# Recognition of a bacterial OsmC family protein by a helical minibinder

The target, a bacterial OsmC family protein: MPNIKNGVNLDNIEALVGAIQNDPEVAKVQFKAQSEWKGGTQASVTVSELFSNGNNIRTEASKFNLIVDEPAVLGGKDEYPNPVEYLASALCGCLTAGIATNAALFGTELEKINVEVLVNFDIHGVLGLDRSKPSGPLDLHYKVTLKGKNGAKMEELIKSKETLDKKSPIKNTIELPLKVTTEVVIEE

The starting minibinder, 66 residues long: VSEKLSKKEKIALAYKRLQKLKASGLASEEEIEEVSRKFFKVLASYDEDDVAKFFNEAMELLRKFR

Modelled complex:
């Protein structure tokens, strides 16, 4: 009964299209993360709220916690992934889910999706040792490995990946300028 | 006849026609599934030529129910 391809529920995608056409404000989504410092270089990060049209649509069962640290060479304990590893992981996740979904919409069945992300730094920049180097990465590369099933053709597999090269929200975020605003509050 | 509909407009029209077909009782599950596959291909396509191709295929399938 449910239209599921590559483990992706296509009925839910169809329903979302209808909801947005009925009320375009449904398409306005906000994600929220909040951290609590645990001392040293460790933070506990909660991702518990997801807003659509200004309404929180996340239940208690879907609240998630992450712990972030730094490597020992940067003064951390190396007990949890560092921020760059979470960035690479987010791109891995975005490309994997996006390829599975786009292929499902085309009727292309997949056996395997693997995404490897490499983020190259020269830490002279972030450490302030060389102003000619950026604080962020020098570059980023990803490799996608796909295996089709049930008669999937090579050109369909390639198209599934290439569509995400253009459509991935996380790749887009990394590649293009984004306006970032800040504020600070000092507690007494 | 039909002018240059945007991808957004093509999706909206194909969606509306698909929901109408589902509600009509005129089509088998297999016929609805065939139209749905074309609708999903419109949604998934990045290339405007592919968008137009799958949209026209969906409209052609839907024509037989009018």
């Amino acid at each position: 009964m449910p239209n599921i391809k590559n483990g992706v529920n296509l009925d839910n995608i169809e329903a979302l299209v209808g909801a947005i056409q009925n009320d375009p404000e449904v398409a306005k989504v906000q994600f929220k993360a909040q951290s609590e410092w645990k001392g040293g270089t460790q933070a506990s990060v909660t991702v518990s709220e997801l807003f659509s049209n200004g309404n929180n649509i996340r239940t208690e069962a879907s609240k998630f916690n992450l712990i972030v640290d730094e490597p020992a060479v940067l003064g951390g304990k190396d007990e949890y992934p560092n921020p760059v590893e979470y960035l690479a992981s987010a791109l891995c996740g975005c490309l994997t889910a996006g390829i599975a979904t786009n292929a499902a919409l085309f009727g292309t069945e997949l056996e395997k999706i693997n995404v490897e992300v490499l983020v190259n730094f020269d830490i002279h920049g972030v450490l302030g040792l060389d102003r000619s180097k950026p604080s962020g990465p020098l570059d980023l590369h990803y490799k996608v490995t796909l295996k089709g099933k049930n008669g999937a053709k090579m050109e369909e597999l390639i198209k599934s990946k290439e569509t995400l090269d253009k459509k991935s929200p996380i790749k887009n975020t990394i590649e293009l300028p984004l306006k970032v605003t800040t504020e600070v509050v000092i507690e007494e | 006849v039909s002018e240059k509909l945007s991808k957004k407009e093509k999706i909206a029209l194909a969606y509306k026609r698909l929901q109408k077909l589902k509600a009509s009782g005129l089509a088998s599950e297999e016929e609805i599934e065939e139209v749905s596959r074309k609708f999903f291909k419109v949604l998934a396509s990045y290339d405007e030529d592919d968008v137009a191709k799958f949209f026209n295929e969906a409209m052609e399938l839907l024509r037989k129910f009018r």

The site was largely helical. One stretch of the target presented Leu10, Glu14, Val17 and Gly18 to the binder's first two helices. A second offered target Asn102, Leu105 and Phe106 to binder helices 2 and 3, while target Lys159, Lys166 and Lys167 lay against helix 3 and the loop before it.

All structures and outcomes here were computed rather than measured, with each effect judged by comparing predicted interfaces. Every variant was made from, and compared with, the best design so far, called the baseline. Residues belong to the binder unless identified as the target's.

## 1. Leu18Asn/Phe40Glu/Lys41Tyr

Leu18Asn/Phe40Glu/Lys41Tyr ranked far worse than the starting design. On helix 2, Phe40 had rested against target Leu10, Glu14 and Leu105, and Lys41 against target Phe106; Leu18 on helix 1 only grazed target Glu14. The variant could not be placed reliably. A carboxylate among leucines and beside another acid was a plausible cause, though the substitutions were not separated.

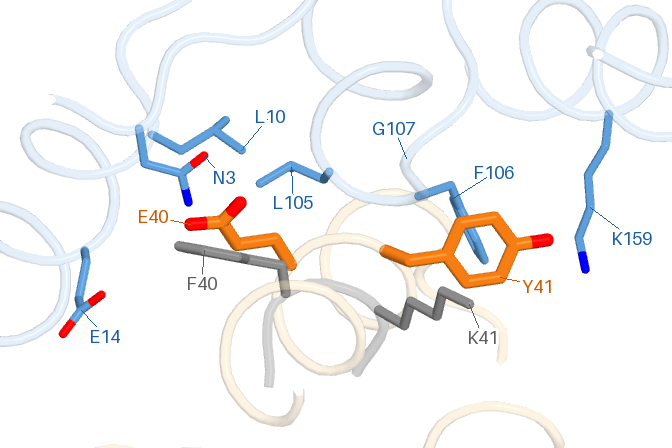
Phe40Glu and Lys41Tyr laid onto the baseline pose near target Asn3, Leu10, Glu14, Leu105 and Phe106, with old side chains gray, new ones orange and target residues blue. Each close-up shows one of several predicted models, with close polar atoms joined by dashes; the text goes by what most predictions agree on, which may be fewer bonds.

## 2. Leu18Val/Lys22Arg/Leu43Lys

Leu18Val/Lys22Arg/Leu43Lys was predicted to impair binding severely. Lys22 on helix 1 had formed a salt bridge with target Glu14, and Leu43 on helix 2 had covered target Val17. No dependable pose emerged. Valine kept position 18 nonpolar and arginine kept position 22 positive, so the sharpest chemical change was the new charge facing the target's valine.

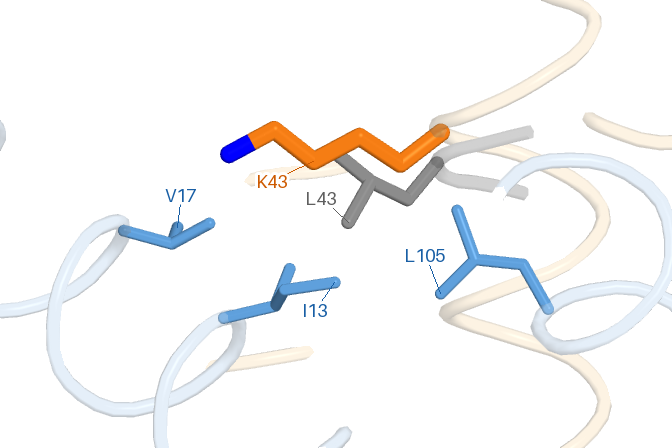
Leu43Lys laid onto the baseline pose near target Ile13, Val17 and Leu105.

## 3. Phe39Val/Phe40Gln/Tyr46Met

The Phe39Val/Phe40Gln/Tyr46Met variant was predicted to bind much worse. Phe39 had contacted target Val17, next to Phe40 on the target's leucines, and Tyr46 in the loop had lain against target Lys166 and Lys167. Replacing these rings with smaller or more flexible groups probably removed too much packing surface, although the new arrangement was uncertain.

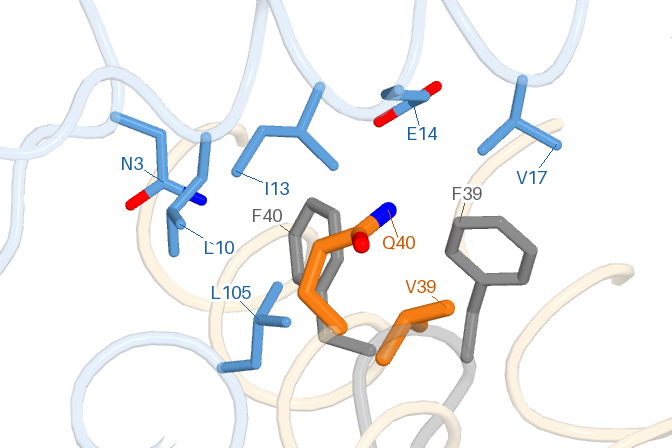
Phe40Gln and Phe39Val laid onto the baseline pose near target Leu10, Ile13, Glu14, Val17 and Leu105.

## 4. Phe39Ala/Phe54Asp

With Phe39Ala/Phe54Asp, the design ranked far worse. The substitutions removed the ring on target Val17 and the helix 3 ring on target Phe106, and no convincing complex was predicted. Alanine offers little reach, and aspartate is costly to bury against an aromatic side chain, so either could have contributed.

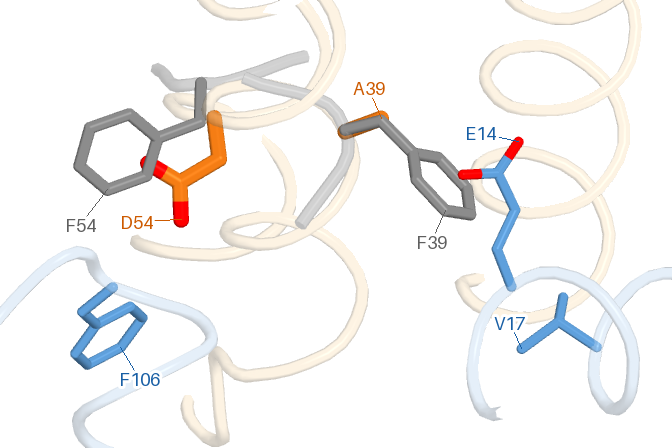
Phe39Ala and Phe54Asp with target Glu14, Val17 and Phe106.

## 5. Glu57Gln

Glu57Gln left the ranking essentially unchanged and was not kept. Neither the acid nor the amide at this helix 3 position touched the target consistently, which may explain why removing the charge mattered so little.

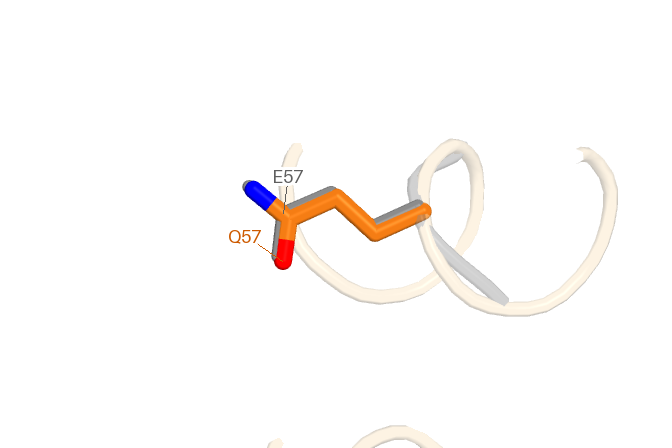
Glu57Gln, with no target residue near enough to be drawn.

## 6. Lys22Gln/Phe40Leu/Asp50Glu

Predicted binding was much worse after Lys22Gln/Phe40Leu/Asp50Glu. Glutamine removed the charge that had paired with target Glu14, leucine reduced the surface offered to target Leu10 and Leu105, and glutamate lengthened the helix 3 acid that had bridged to target Lys159. The pose became uncertain. That such moderate changes cost so much together suggested a need for matching shape as well as chemistry.

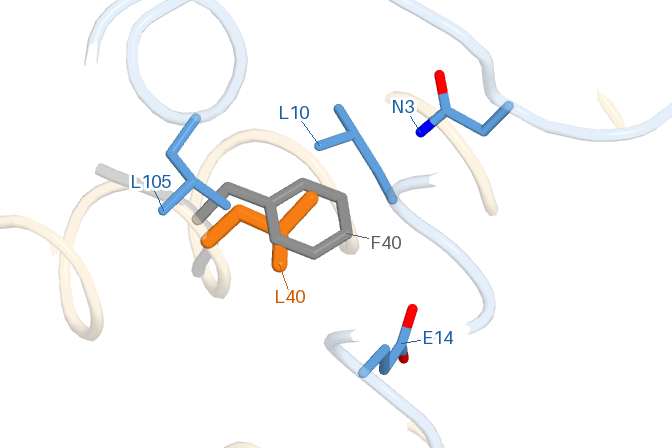
Phe40Leu with target Asn3, Leu10, Glu14 and Leu105.

## 7. Arg37Trp/Phe40Asp

Arg37Trp/Phe40Asp ranked far below the baseline. Arg37 on helix 2 had merely brushed target Leu105, whereas Phe40 had sat firmly against it. The variant had no trustworthy pose. As in variant 1, an acid at position 40 seemed ill suited to a nonpolar patch bordered by target Glu14, though the bulky tryptophan may also have interfered.

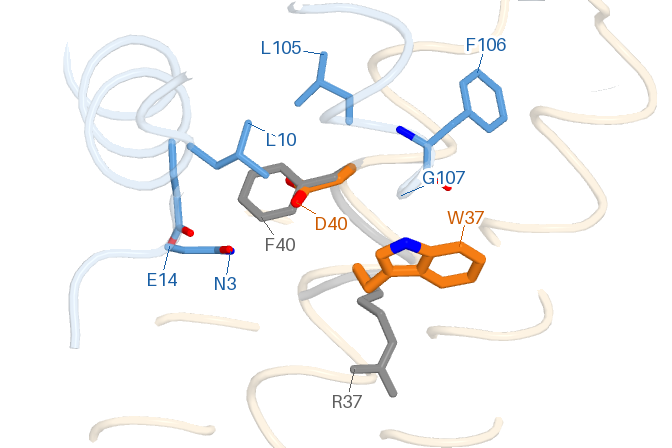
Phe40Asp and Arg37Trp laid onto the baseline pose near target Leu10, Glu14, Leu105 and Phe106.

## 8. Ala12Gly

Ala12Gly ranked about level with the starting design, which remained the baseline. Alanine and glycine alike made only glancing contact with target Gln21, so this helix 1 methyl group apparently added little.

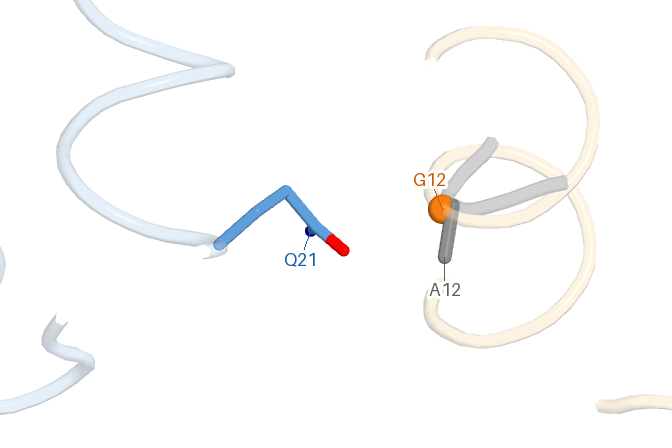
Ala12Gly beside target Gln21.

## 9. Ala12Gly/Lys16Asn/Ala44Gly

Ala12Gly/Lys16Asn/Ala44Gly was predicted to improve binding and became the baseline. Position 12 still skimmed target Gln21, and neither residue at position 16 held a steady contact in this comparison. On helix 2, Gly44 retained the backbone hydrogen bond to target Asn102 but lost alanine's packing against target Leu105 and Phe106.

These contacts did not explain the gain. Since Ala12Gly alone had been neutral, the benefit presumably involved one or both of the other substitutions.

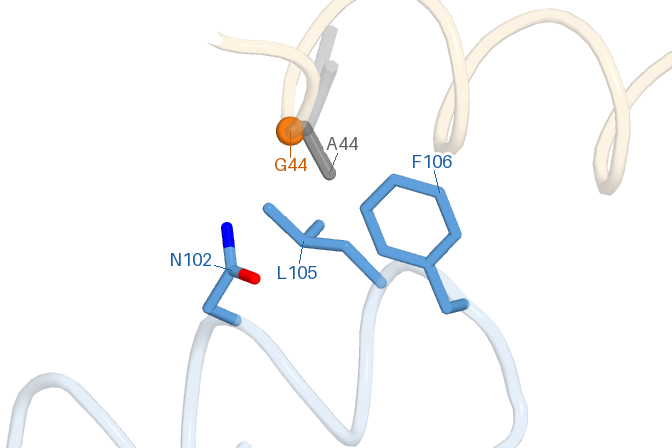
Ala44Gly with target Asn102, Leu105 and Phe106.

## 10. Asp50Tyr

Asp50Tyr on its own ranked far worse than the new baseline. Aspartate had formed a salt bridge with target Lys159, and with tyrosine the binder could no longer be positioned with confidence. The loss of the charge pair, the bulk of the ring, or both could account for this.

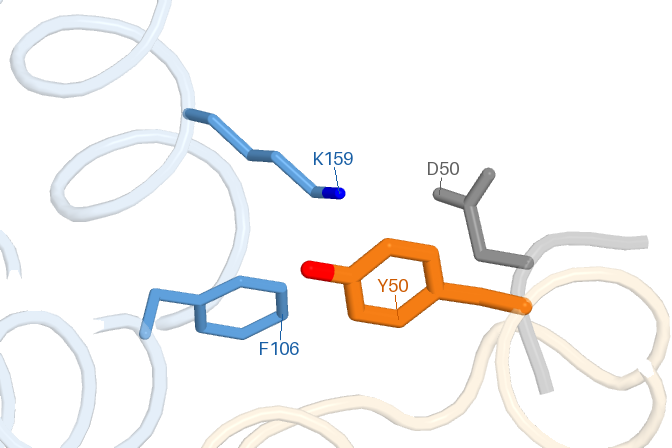
Asp50Tyr laid onto the baseline pose near target Phe106 and Lys159.

## 11. Lys22Tyr/Phe54Ala

Lys22Tyr/Phe54Ala was predicted to bind far worse. Tyrosine could not supply lysine's charge to target Glu14, and alanine lacked the ring that had met target Phe106. Separate parts of the interface were probably weakened at once, but there was no reliable pose to confirm it.

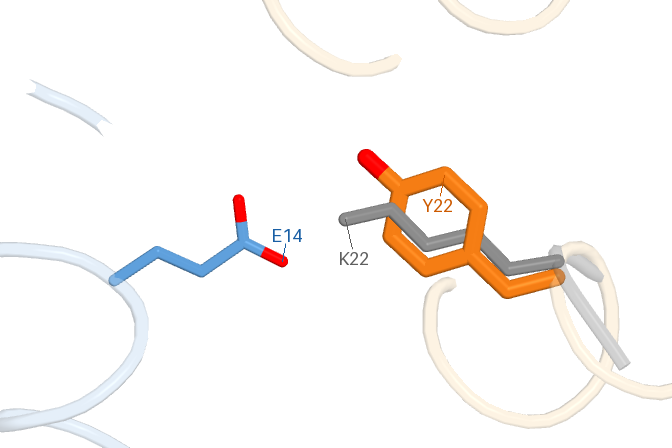
Lys22Tyr laid onto the baseline pose beside target Glu14.

## 12. Lys22Arg/Phe54Leu

The Lys22Arg/Phe54Leu pair greatly impaired predicted binding. It preserved a positive charge for target Glu14 and a hydrophobic group for target Phe106, yet left the binder's placement in doubt. Arginine, also present in variant 2, may have had an unsuitable geometry, or leucine may have been a poor stand-in for a flat ring.

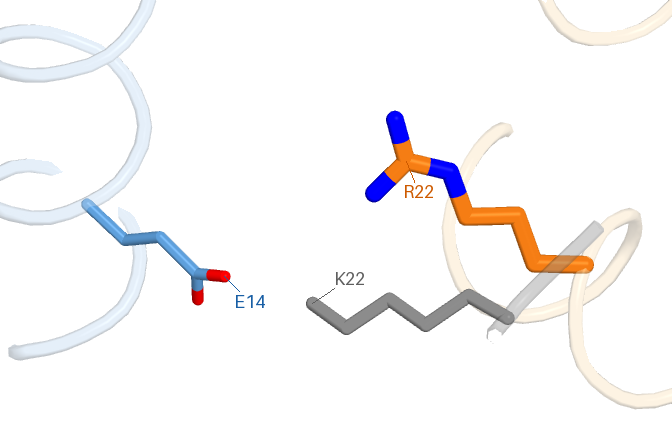
Lys22Arg beside target Glu14.

## 13. Phe54Tyr

Phe54Tyr ranked better and was carried forward. Tyrosine lay against target Phe106 as phenylalanine had, keeping the ring that the aspartate, alanine and leucine variants lacked. Its hydroxyl may have suited the partly polar surroundings near target Lys159, but no new hydrogen bond from it was identified.

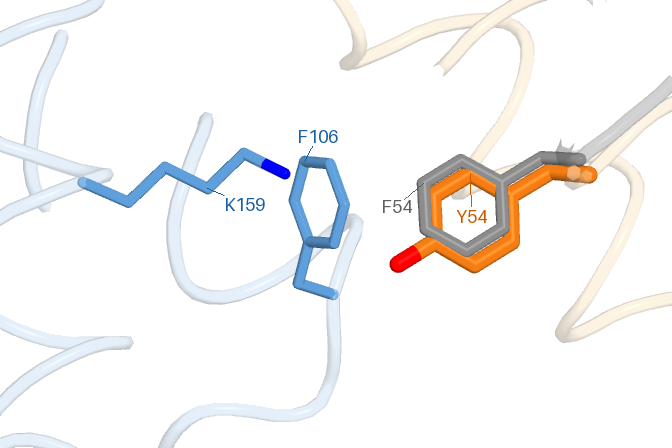
Phe54Tyr with target Phe106 and Lys159.

## 14. Lys22Ile/Lys41Leu

Against this baseline, Lys22Ile/Lys41Leu ranked far worse. Leu41 maintained the contact with target Phe106, but Ile22 no longer engaged target Glu14, making the lost salt bridge a likely contributor. The disturbance also spread: Tyr54 came away from target Phe106, and Asn16 lost a hydrogen bond to target Gln21 that the baseline had by then acquired.

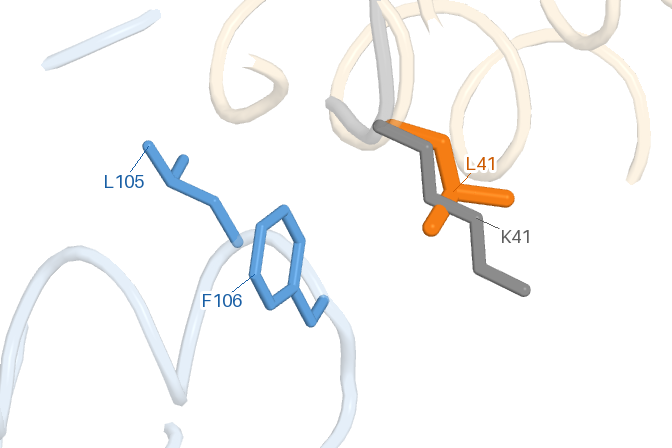
Lys41Leu with target Leu105 and Phe106.

## 15. Tyr15Asn/Gln19His/Lys22Asp

Tyr15Asn/Gln19His/Lys22Asp, all on helix 1, was predicted to impair binding markedly. Tyr15 had spanned target Glu14, Val17 and Gly18, whereas asparagine scarcely reached the glutamate. His19 preserved glutamine's hydrogen bond to target Glu14, but Asp22 lost the salt bridge and may have been repelled. The contacts of Asn16 with target Gln21 and of Phe39 with target Val17 also disappeared.

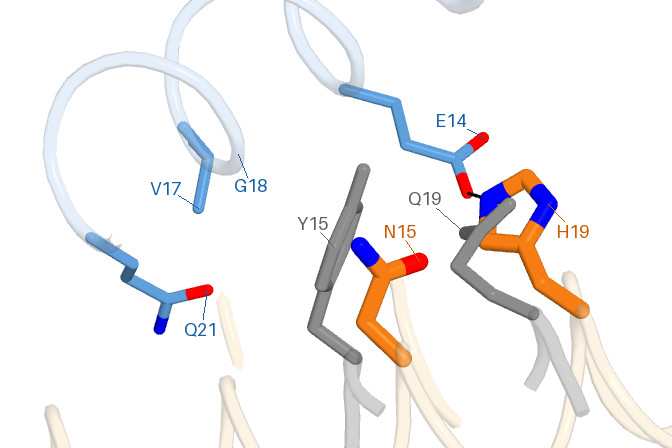
Tyr15Asn and Gln19His with target Glu14, Val17, Gly18 and Gln21.

## 16. Gly12Phe/Glu33Ala

Gly12Phe/Glu33Ala was predicted to bind better, and both substitutions entered the baseline. Where glycine had hardly met target Gln21, phenylalanine settled against target Val17, Ile20 and Gln21. Position 33 on helix 2 had no persistent contact before or after. The added nonpolar packing was therefore the likelier source of the gain, although it was not tested alone.

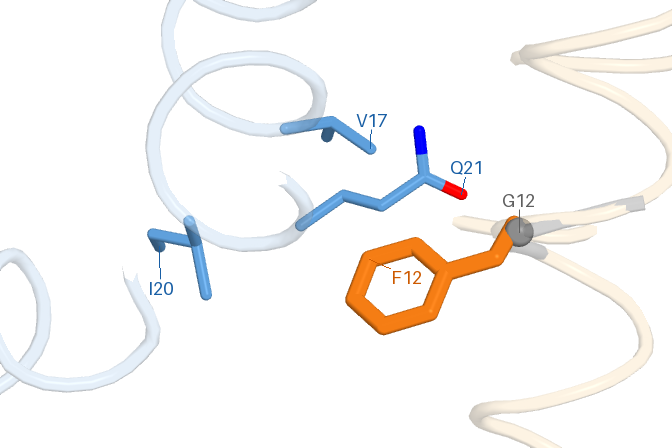
Gly12Phe with target Val17, Ile20 and Gln21.

## 17. Tyr15Leu/Phe40Gly

The Tyr15Leu/Phe40Gly variant ranked much worse. Leu15 still met target Glu14 and Val17 but no longer covered target Gly18. Gly40 kept only a faint touch on target Leu105, and neighbouring Phe39 lost its packing against target Glu14 and Val17. Removing the position 40 ring probably left a gap and loosened the surrounding cluster.

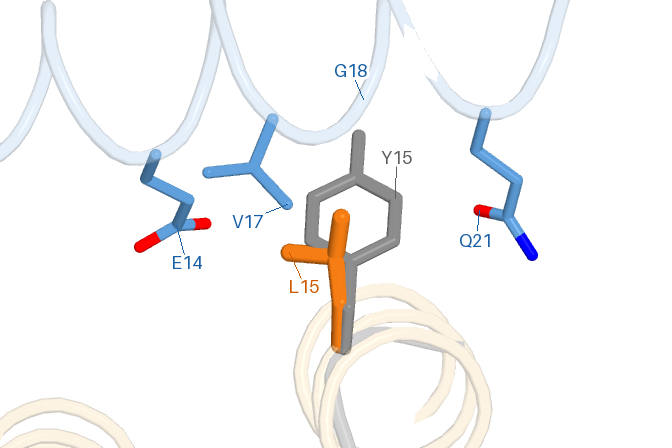
Tyr15Leu with target Glu14, Val17, Gly18 and Gln21.

## The resulting design

The best design overall was variant 16: VSEKLSKKEKIFLAYNRLQKLKASGLASEEEIAEVSRKFFKVLGSYDEDDVAKYFNEAMELLRKFR

It differed from the start by Ala12Phe/Lys16Asn/Glu33Ala/Ala44Gly/Phe54Tyr, ranked far better, and had a confidently predicted interface.

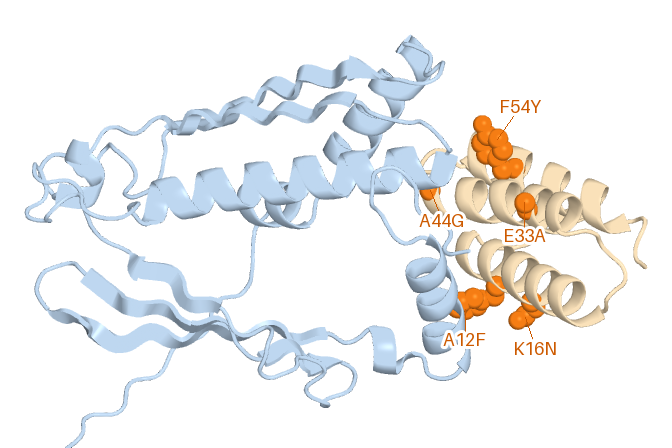
The final complex, with the target pale blue, the binder pale orange and side chains that differ from the start as orange spheres.

## What the target asks of a binder

The predictions favored broad nonpolar coverage, much of it aromatic: Phe40 on target Leu10 and Leu105, and Phe12, Tyr15, Phe39 and Leu43 around target Val17. Against target Phe106, they preferred tyrosine to phenylalanine at position 54. Lys41 also lay on that target ring, and Tyr46 rested on target Lys166 and Lys167.

The favored polar partners were Lys22 and Gln19 for target Glu14, Asp50 for target Lys159, and Asn16 for target Gln21. Position 44 bonded to target Asn102 through its backbone, so glycine sufficed.

The predictions disfavored tyrosine in place of Asp50, and every combination that replaced Phe40 or Lys22, removed a ring at position 15, 39 or 54, or put a charge at position 43. Those combinations left individual costs unresolved, but they argued for keeping the rings and salt bridges, avoiding charges on the nonpolar patches, and adding packing where a small residue, as at position 12, leaves target surface uncovered.